The target was a DUF930 domain-containing protein from Labrys. Its site was mostly helical, with nonpolar patches among charged side chains.

Target sequence: MKSTLLSIALIALALTPALARQNSKSSRTEAGLAKLAPADRFQQACDIELMERLRHESRPYKPDSVIAYALGDPHVSGDTLEGDGGAFRSGGIWYQYSFTCEATPDRMKVISLEYRVGEAVPRDQWDSHGLSIH

Starting minibinder, 68 residues: SRAELRRRLVERLRRQLRENGARLVTYEGEDDEDEAYITYMKDGKRKAALVFFDGDDFYVIGLFNVED

Predicted starting complex, target first:
């Protein structure tokens, strides 16, 4: 009888674990983001992605807070959110960053993020920008 | 173990909330997940946040304009 002895089917199974891992990671975040108005959602989705990037790329930072508008407001153009006035805290020090973030139209998922870490924000400027030391 | 590490991280989360004048109310997350959804009380209001676990550490991102 005709038998489908195609070894190719095993390759398709090898790709499934990656999709399952991504789906598991996003379920809590999706629920939280879905509760936000679209503009807040866009900012929060981009902030979440930035935090993930900073913690997982080969960098000396262990960030615990991010404020994308600390030194200047981001702006939206189409499905892109970008700014050059962000700050994140790592090891008790605030660092400036700039970013360009693209998300899906529903603002639920980040398509791409580019960012650059700048200089530490001078300690005497923290209060005027709402940067806490706590 | 993973469960023991998660318990220690959640205890740190509770302590961090208390240090900021807050109290953890609900925690939704499994020990093998890298994310949890929480609610907490602060200044008489119930608020929500996402917690992201990374190795032996975590960080918190508050959710704006979320109903209790």
């Amino acid at each position: 009888m005709k038998s489908t002895l195609l070894s190719i089917a095993l390759i398709a199974l090898a790709l499934t674990p990656a999709l399952a891992r991504q789906n598991s990671k996003s379920s809590r975040t999706e629920a939280g983001l879905a509760k936000l108005a679209p503009a807040d959602r866009f900012q929060q989705a981009c902030d979440i992605e930035l935090m993930e990037r900073l913690r997982h790329e080969s960098r000396p930072y262990k960030p615990d807070s991010v404020i994308a508008y600390a030194l200047g407001d981001p702006h939206v153009s189409g499905d892109t959110l970008e700014g050059d006035g962000g700050a994140f805290r790592s090891g008790g020090i605030w660092y400036q960053y700039s970013f360009t973030c693209e998300a899906t139209p529903d603002r639920m998922k980040v398509i791409s993020l580019e960012y650059r870490v700048g200089e530490a924000v001078p300690r005497d400027q923290w209060d005027s920008h709402g940067l806490s030391i706590h | 173990s993973r469960a023991e590490l998660r318990r220690r991280l959640v205890e740190r989360l509770r302590r961090q909330l208390r240090e900021n004048g807050a109290r953890l109310v609900t925690y939704e997350g499994e020990d093998d997940e890298d994310e949890a959804y929480i609610t907490y009380m602060k200044d008489g209001k119930r608020k929500a946040a996402l917690v992201f676990f990374d190795g032996d550490d975590f960080y918190v991102i508050g959710l704006f304009n979320v109903e209790d």

The binder faced the site with strands and loops. Its Phe52, Tyr59 and Ile61 covered target Ile48 and Met51, while its Glu33 and Asp54 formed salt bridges with target Arg28 and Arg55, respectively. Nothing was measured; all structures and outcomes were computed. Each round edited the baseline, the best binder so far.

## Round 1

Carrying Arg15 to Glu, Asp32 to Glu and Glu67 to Leu, the modelled complex appeared more stable than the starting one. None of these helix and loop positions steadily touched the target before or after, so contacts did not explain the gain. All three edits entered the baseline.

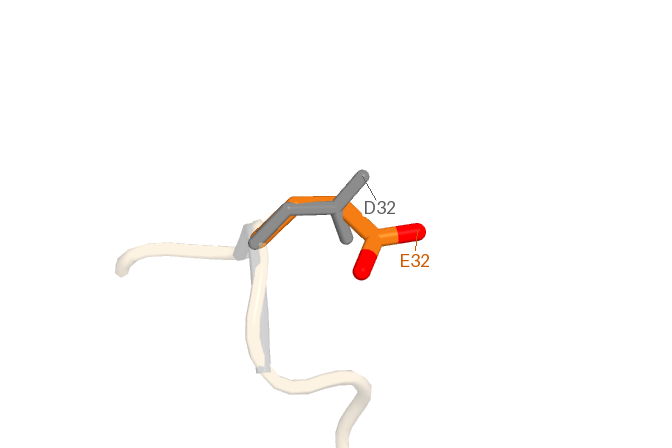
Asp32 to Glu, old side chain gray and new orange, with no target residue (otherwise blue) near enough to draw. The close-ups each come from a single predicted structure, whose polar contacts are dashed; the text follows the consensus of the predictions, so the two can differ.

## Round 2

With Asn20 to Ala, Gly29 to Arg and Asp54 to Glu swapped in, predicted binding ended up far weaker. The variant could not be placed reliably. Loop Gly29 had grazed target Arg28, so arginine there may have brought like charges together.

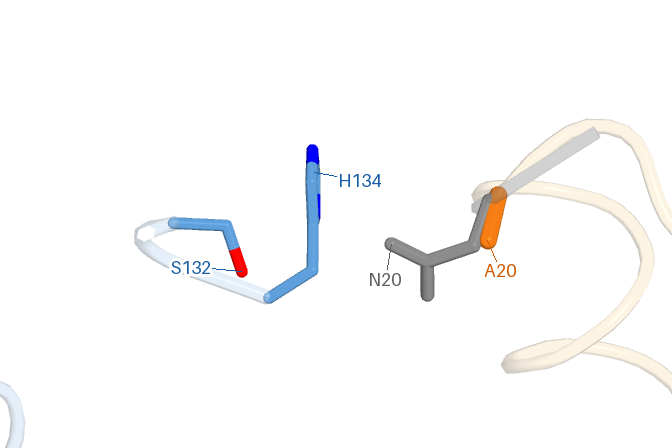
Asn20 to Ala, with target Ser132 and His134.

## Round 3

The Glu19 to Arg, Glu33 to Tyr and Val60 to Ile variant, set against the baseline, was a far weaker predicted binder. Its placement was uncertain. Positions 19 and 60 had only brushed the target, making loss of the charge facing target Arg28 the likeliest cause.

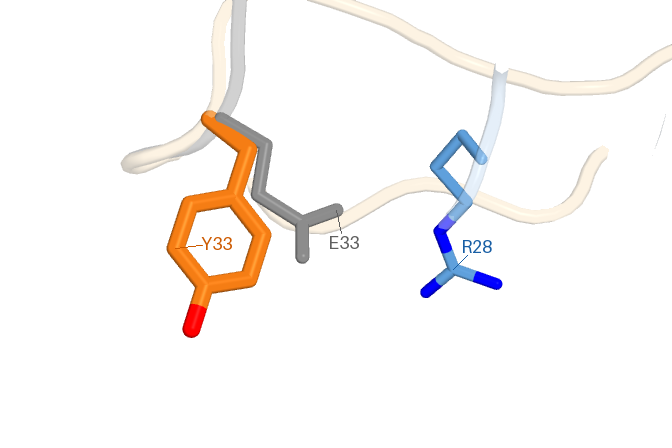
Glu33 to Tyr, with target Arg28.

## Round 4

Once Glu35 to Asp, Phe52 to Ser and Asp57 to Asn were introduced, the predicted interaction weakened sharply, leaving no dependable pose. Glu35 had hydrogen-bonded to target Ser26 and Thr29, and Phe52 had covered target Ile48. The smaller replacements perhaps reached neither patch.

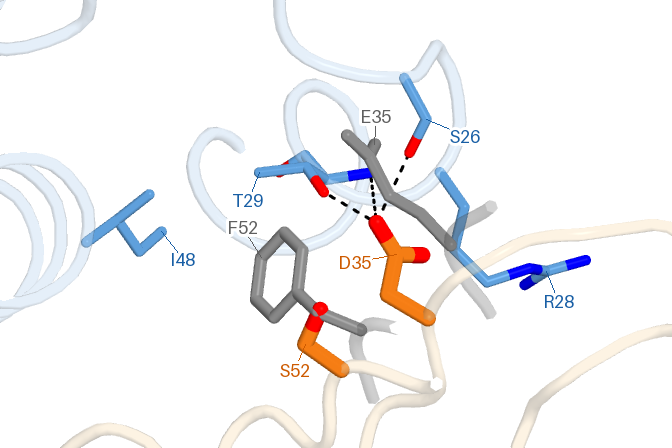
Glu35 to Asp and Phe52 to Ser, with target Ser26, Arg28, Thr29 and Ile48.

## Round 5

Carrying Glu33 to Ile, Glu35 to Leu and Tyr37 to Leu, the modelled complex appeared less stable, its geometry unresolved. Hydrocarbon side chains could not reproduce the glutamates' salt bridge and hydrogen bonds, and the ring against target Gly32 and Lys35 was gone.

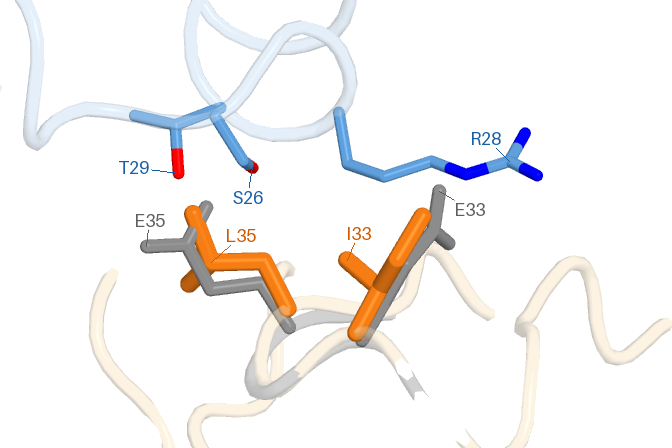
Glu35 to Leu and Glu33 to Ile, with target Ser26, Arg28 and Thr29.

## Round 6

With Glu32 to Asp, Met41 to Glu and Gly62 to Glu swapped in, predicted binding ended up far stronger. Positions 32 and 41 still lacked steady contacts. In strand 4, the baseline's Gly62 had only skimmed target Gln44; now binder Glu62 and Phe64 both made backbone hydrogen bonds to it, although Tyr59 left target Asp64. Replacing flexible glycine may have steadied the strand, but no edit was isolated. All three were carried forward.

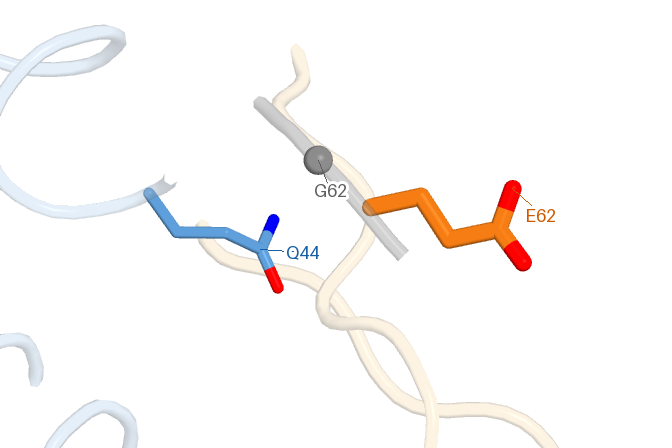
Gly62 to Glu, with target Gln44.

## Round 7

The Glu33 to Gln, Glu35 to Asp and Ile61 to Pro variant was a far weaker predicted binder than the new baseline. No trustworthy pose emerged. Ile61 had rested on target Ile48 and Met51, and proline, lacking a backbone NH, may have distorted its strand. Glutamine also removed a charge facing target Arg28.

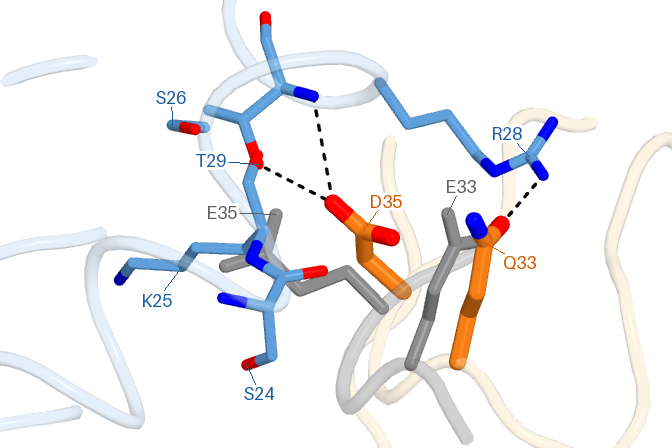
Glu35 to Asp and Glu33 to Gln, with target residues including Arg28 and Thr29.

## Round 8

Once Leu50 to Phe, Asp54 to Glu and Leu63 to Ala were introduced, the computed interaction weakened greatly. In strand 3, Phe50 reached beyond target Thr29 to Gly32, Leu33, Gln44 and Ile48, and Glu54 kept the salt bridge. However, the binder shifted, its residue 63 losing target Gly32 and its Val66 losing target Lys35. The ring may have acted as a wedge.

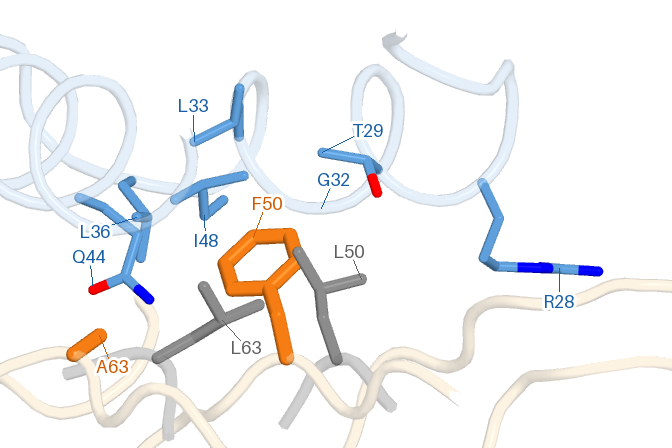
Leu50 to Phe and Leu63 to Ala, with target residues including Thr29, Gly32, Leu36 and Gln44.

## Round 9

Carrying Glu28 to Lys, Glu33 to Arg and Asp54 to Glu, the modelled complex appeared far less stable and had no clear arrangement. Two acidic binder residues near target Arg28 had become basic, plausibly turning attraction into repulsion.

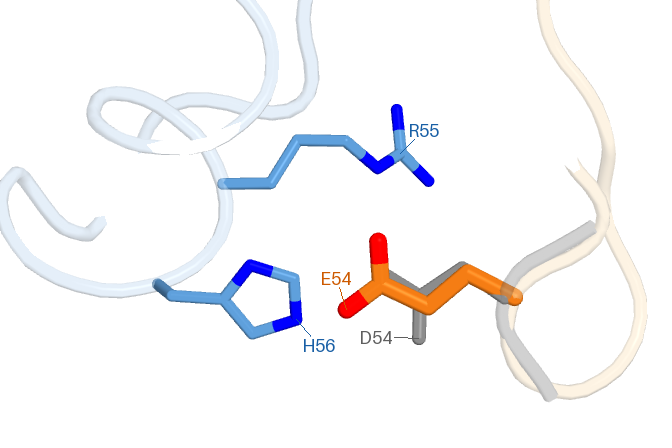
Asp54 to Glu, with target Arg55 and His56.

## Round 10

With Glu33 to Gln, Ile61 to Ala and Val66 to Leu swapped in, expected binding ended up far weaker. New contacts were uncertain, but glutamine could not form a salt bridge with target Arg28, and alanine offered little to cover target Ile48 and Met51.

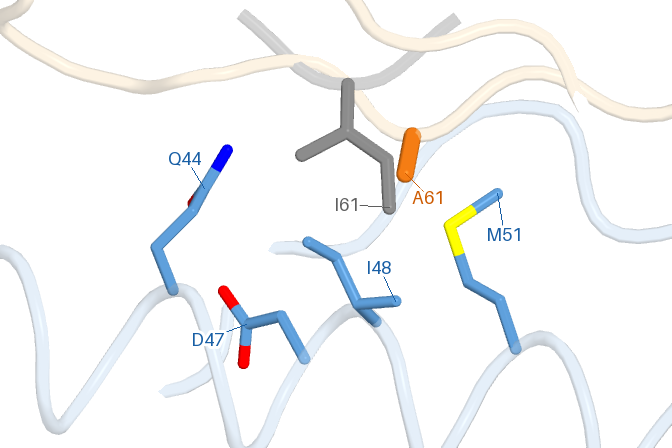
Ile61 to Ala, with target Gln44, Asp47, Ile48 and Met51.

## Round 11

The Ala3 to Ser, Glu33 to Asp and Asn65 to Val variant, set against the baseline, was a far weaker predicted binder. Ser3 made no steady contact, and Asp33 kept the salt bridge. Loop position 65 traded its hydrogen bond to target Asp40 for packing against target Lys35 and Leu36, while binder Val66 lost that lysine. The exchange was probably unfavorable.

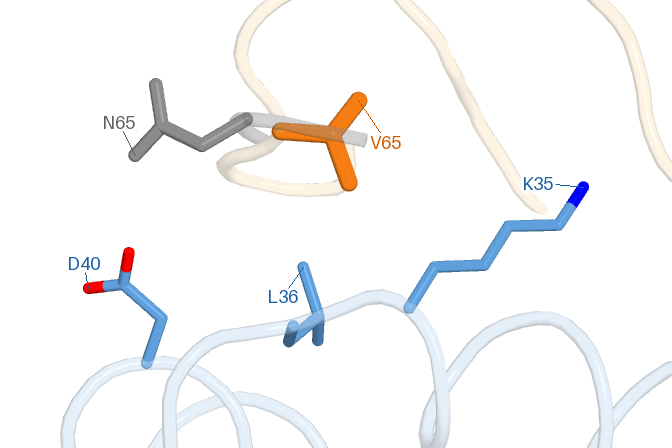
Asn65 to Val, with target Lys35, Leu36 and Asp40.

## Round 12

Once Glu30 to Ser, Leu50 to Glu and Tyr59 to Leu were introduced, the predicted interaction weakened severely, and the binder's position became doubtful. Burying a charge against target Thr29 may have been costly, as may removing the ring over target Met51 and Arg55.

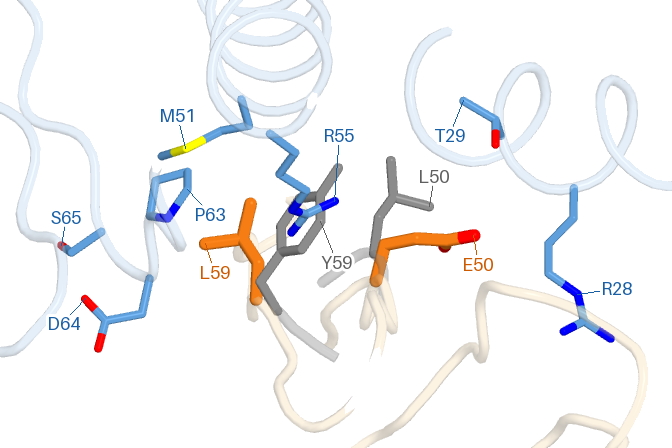
Tyr59 to Leu and Leu50 to Glu, with target residues including Thr29, Met51 and Arg55.

## Round 13

Carrying Glu33 to Asp, Glu62 to Tyr and Phe64 to Pro, the modelled complex appeared far less stable. Positions 62 and 64 lost their backbone bonds to target Gln44: Tyr62 paired with the backbone of target Val66, and Pro64 met target Tyr69. The shifted binder also lost the original packing of its Tyr37 and Leu50, apparently outweighing the new contacts.

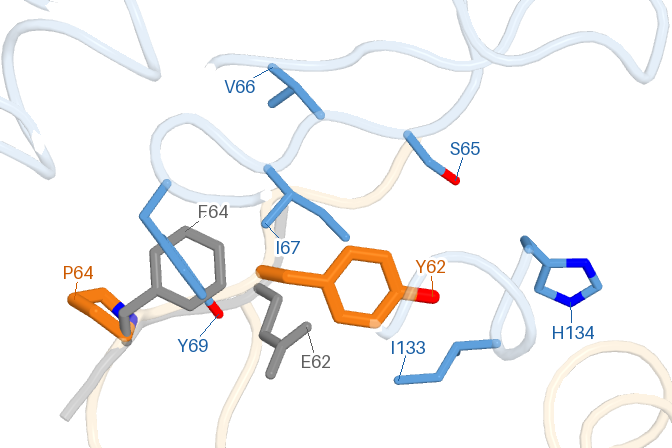
Glu62 to Tyr and Phe64 to Pro, with target residues including Val66, Ile67 and Tyr69.

## Round 14

With Tyr37 to Met, Asp54 to Glu and Asp57 to Glu swapped in, predicted binding ended up far weaker. Both glutamates formed salt bridges with target Arg55, but Met37, in strand 2, scarcely reached target Gly32 and Lys35. Binder Leu63 and Phe64 also lost target Leu36 and Gln44, respectively. Extra charge pairing seemingly could not compensate.

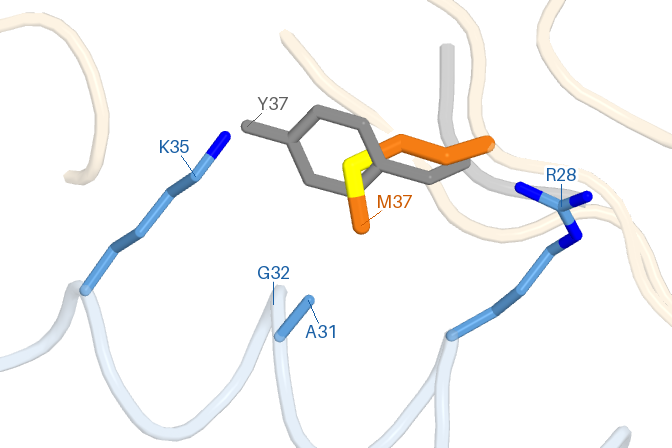
Tyr37 to Met, with target Arg28, Ala31, Gly32 and Lys35.

## Round 15

The Glu35 to Leu, Leu50 to Met and Asp54 to Tyr variant was a far weaker predicted binder than the baseline, without a credible pose. Removing the acids that had bonded to target Thr29 and Arg55 likely contributed.

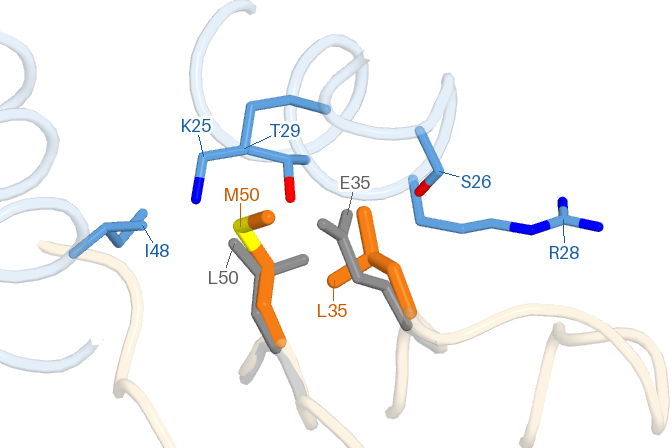
Glu35 to Leu and Leu50 to Met, with target residues including Arg28, Thr29 and Ile48.

## Round 16

Once Gly29 to Ser, Tyr37 to Trp and Leu50 to Ile were introduced, the computed interaction weakened greatly. Trp37 lay against target Arg28, Gly32 and Leu36, and position 50 moved from target Thr29 to Gln44. The binder shifted, losing its Leu63 packing and Glu62 backbone bond, perhaps because the larger ring crowded out Leu63.

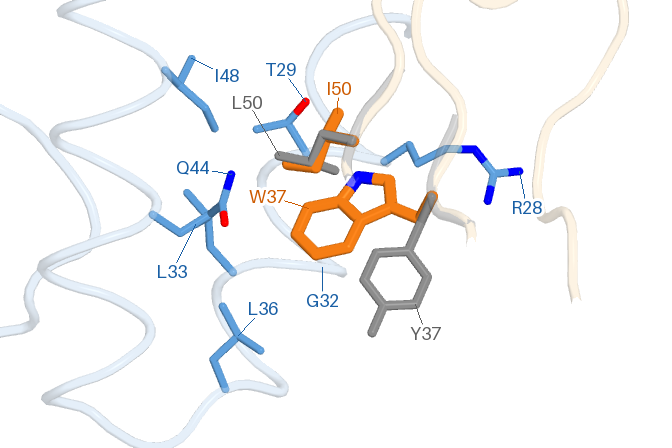
Tyr37 to Trp and Leu50 to Ile, with target residues including Arg28, Gly32, Leu36 and Gln44.

## Round 17

Carrying Asp54 to His, Leu63 to Ile and Asn65 to Gln, the modelled complex appeared far less stable, its contacts unclear. Mostly neutral histidine was presumably a poor partner for target Arg55, and the reshaped loop residues may have fitted target Leu36 and Asp40 less well.

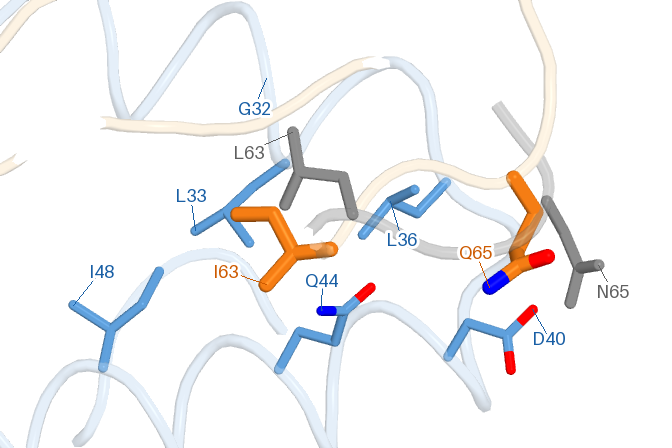
Leu63 to Ile and Asn65 to Gln, with target residues including Gly32, Leu36 and Asp40.

## Round 18

With Glu33 to Gln, Leu50 to Val and Asp54 to Phe swapped in, expected binding ended up far weaker. The binder found no convincing position, plausibly because its salt-bridge partners for target Arg28 and Arg55 were both gone.

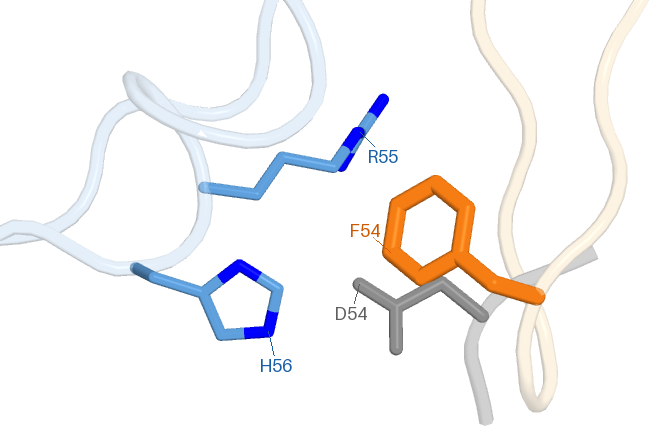
Asp54 to Phe, with target Arg55 and His56.

## What the predictions favored

The best design came from round 6 and was predicted to bind far more strongly than the start. It carried Arg15 to Glu, Met41 to Glu, Gly62 to Glu and Glu67 to Leu, position 32 having returned to Asp.

Final sequence: SRAELRRRLVERLREQLRENGARLVTYEGEDDEDEAYITYEKDGKRKAALVFFDGDDFYVIELFNVLD

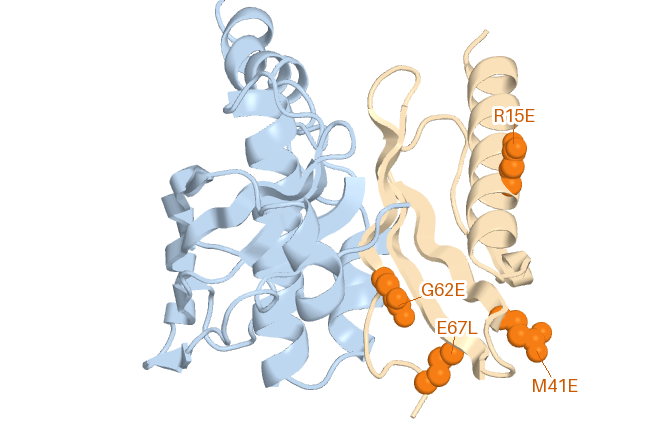
The final complex, target pale blue and binder pale orange, with side chains differing from the start as orange spheres.

Because edits came in threes, preferences at single positions remained inferences. The predictions favored binder acids Glu33 and Asp54 opposite target Arg28 and Arg55, with Glu35 and Asn65 hydrogen-bonding to target Thr29 and Asp40. They favored aromatic and aliphatic packing in two patches: binder Phe52, Tyr59 and Ile61 over target Ile48 and Met51, and binder Tyr37, Leu50, Leu63 and Val66 along target Thr29 to Leu36. Binder Glu62 and Phe64 held target Gln44 through their backbones.

The predictions disfavored variants that neutralized or reversed the interface acids, shrank the packing residues, enlarged positions 37 or 50, or put proline at 61 or 64. Added contacts did not pay when established ones were lost.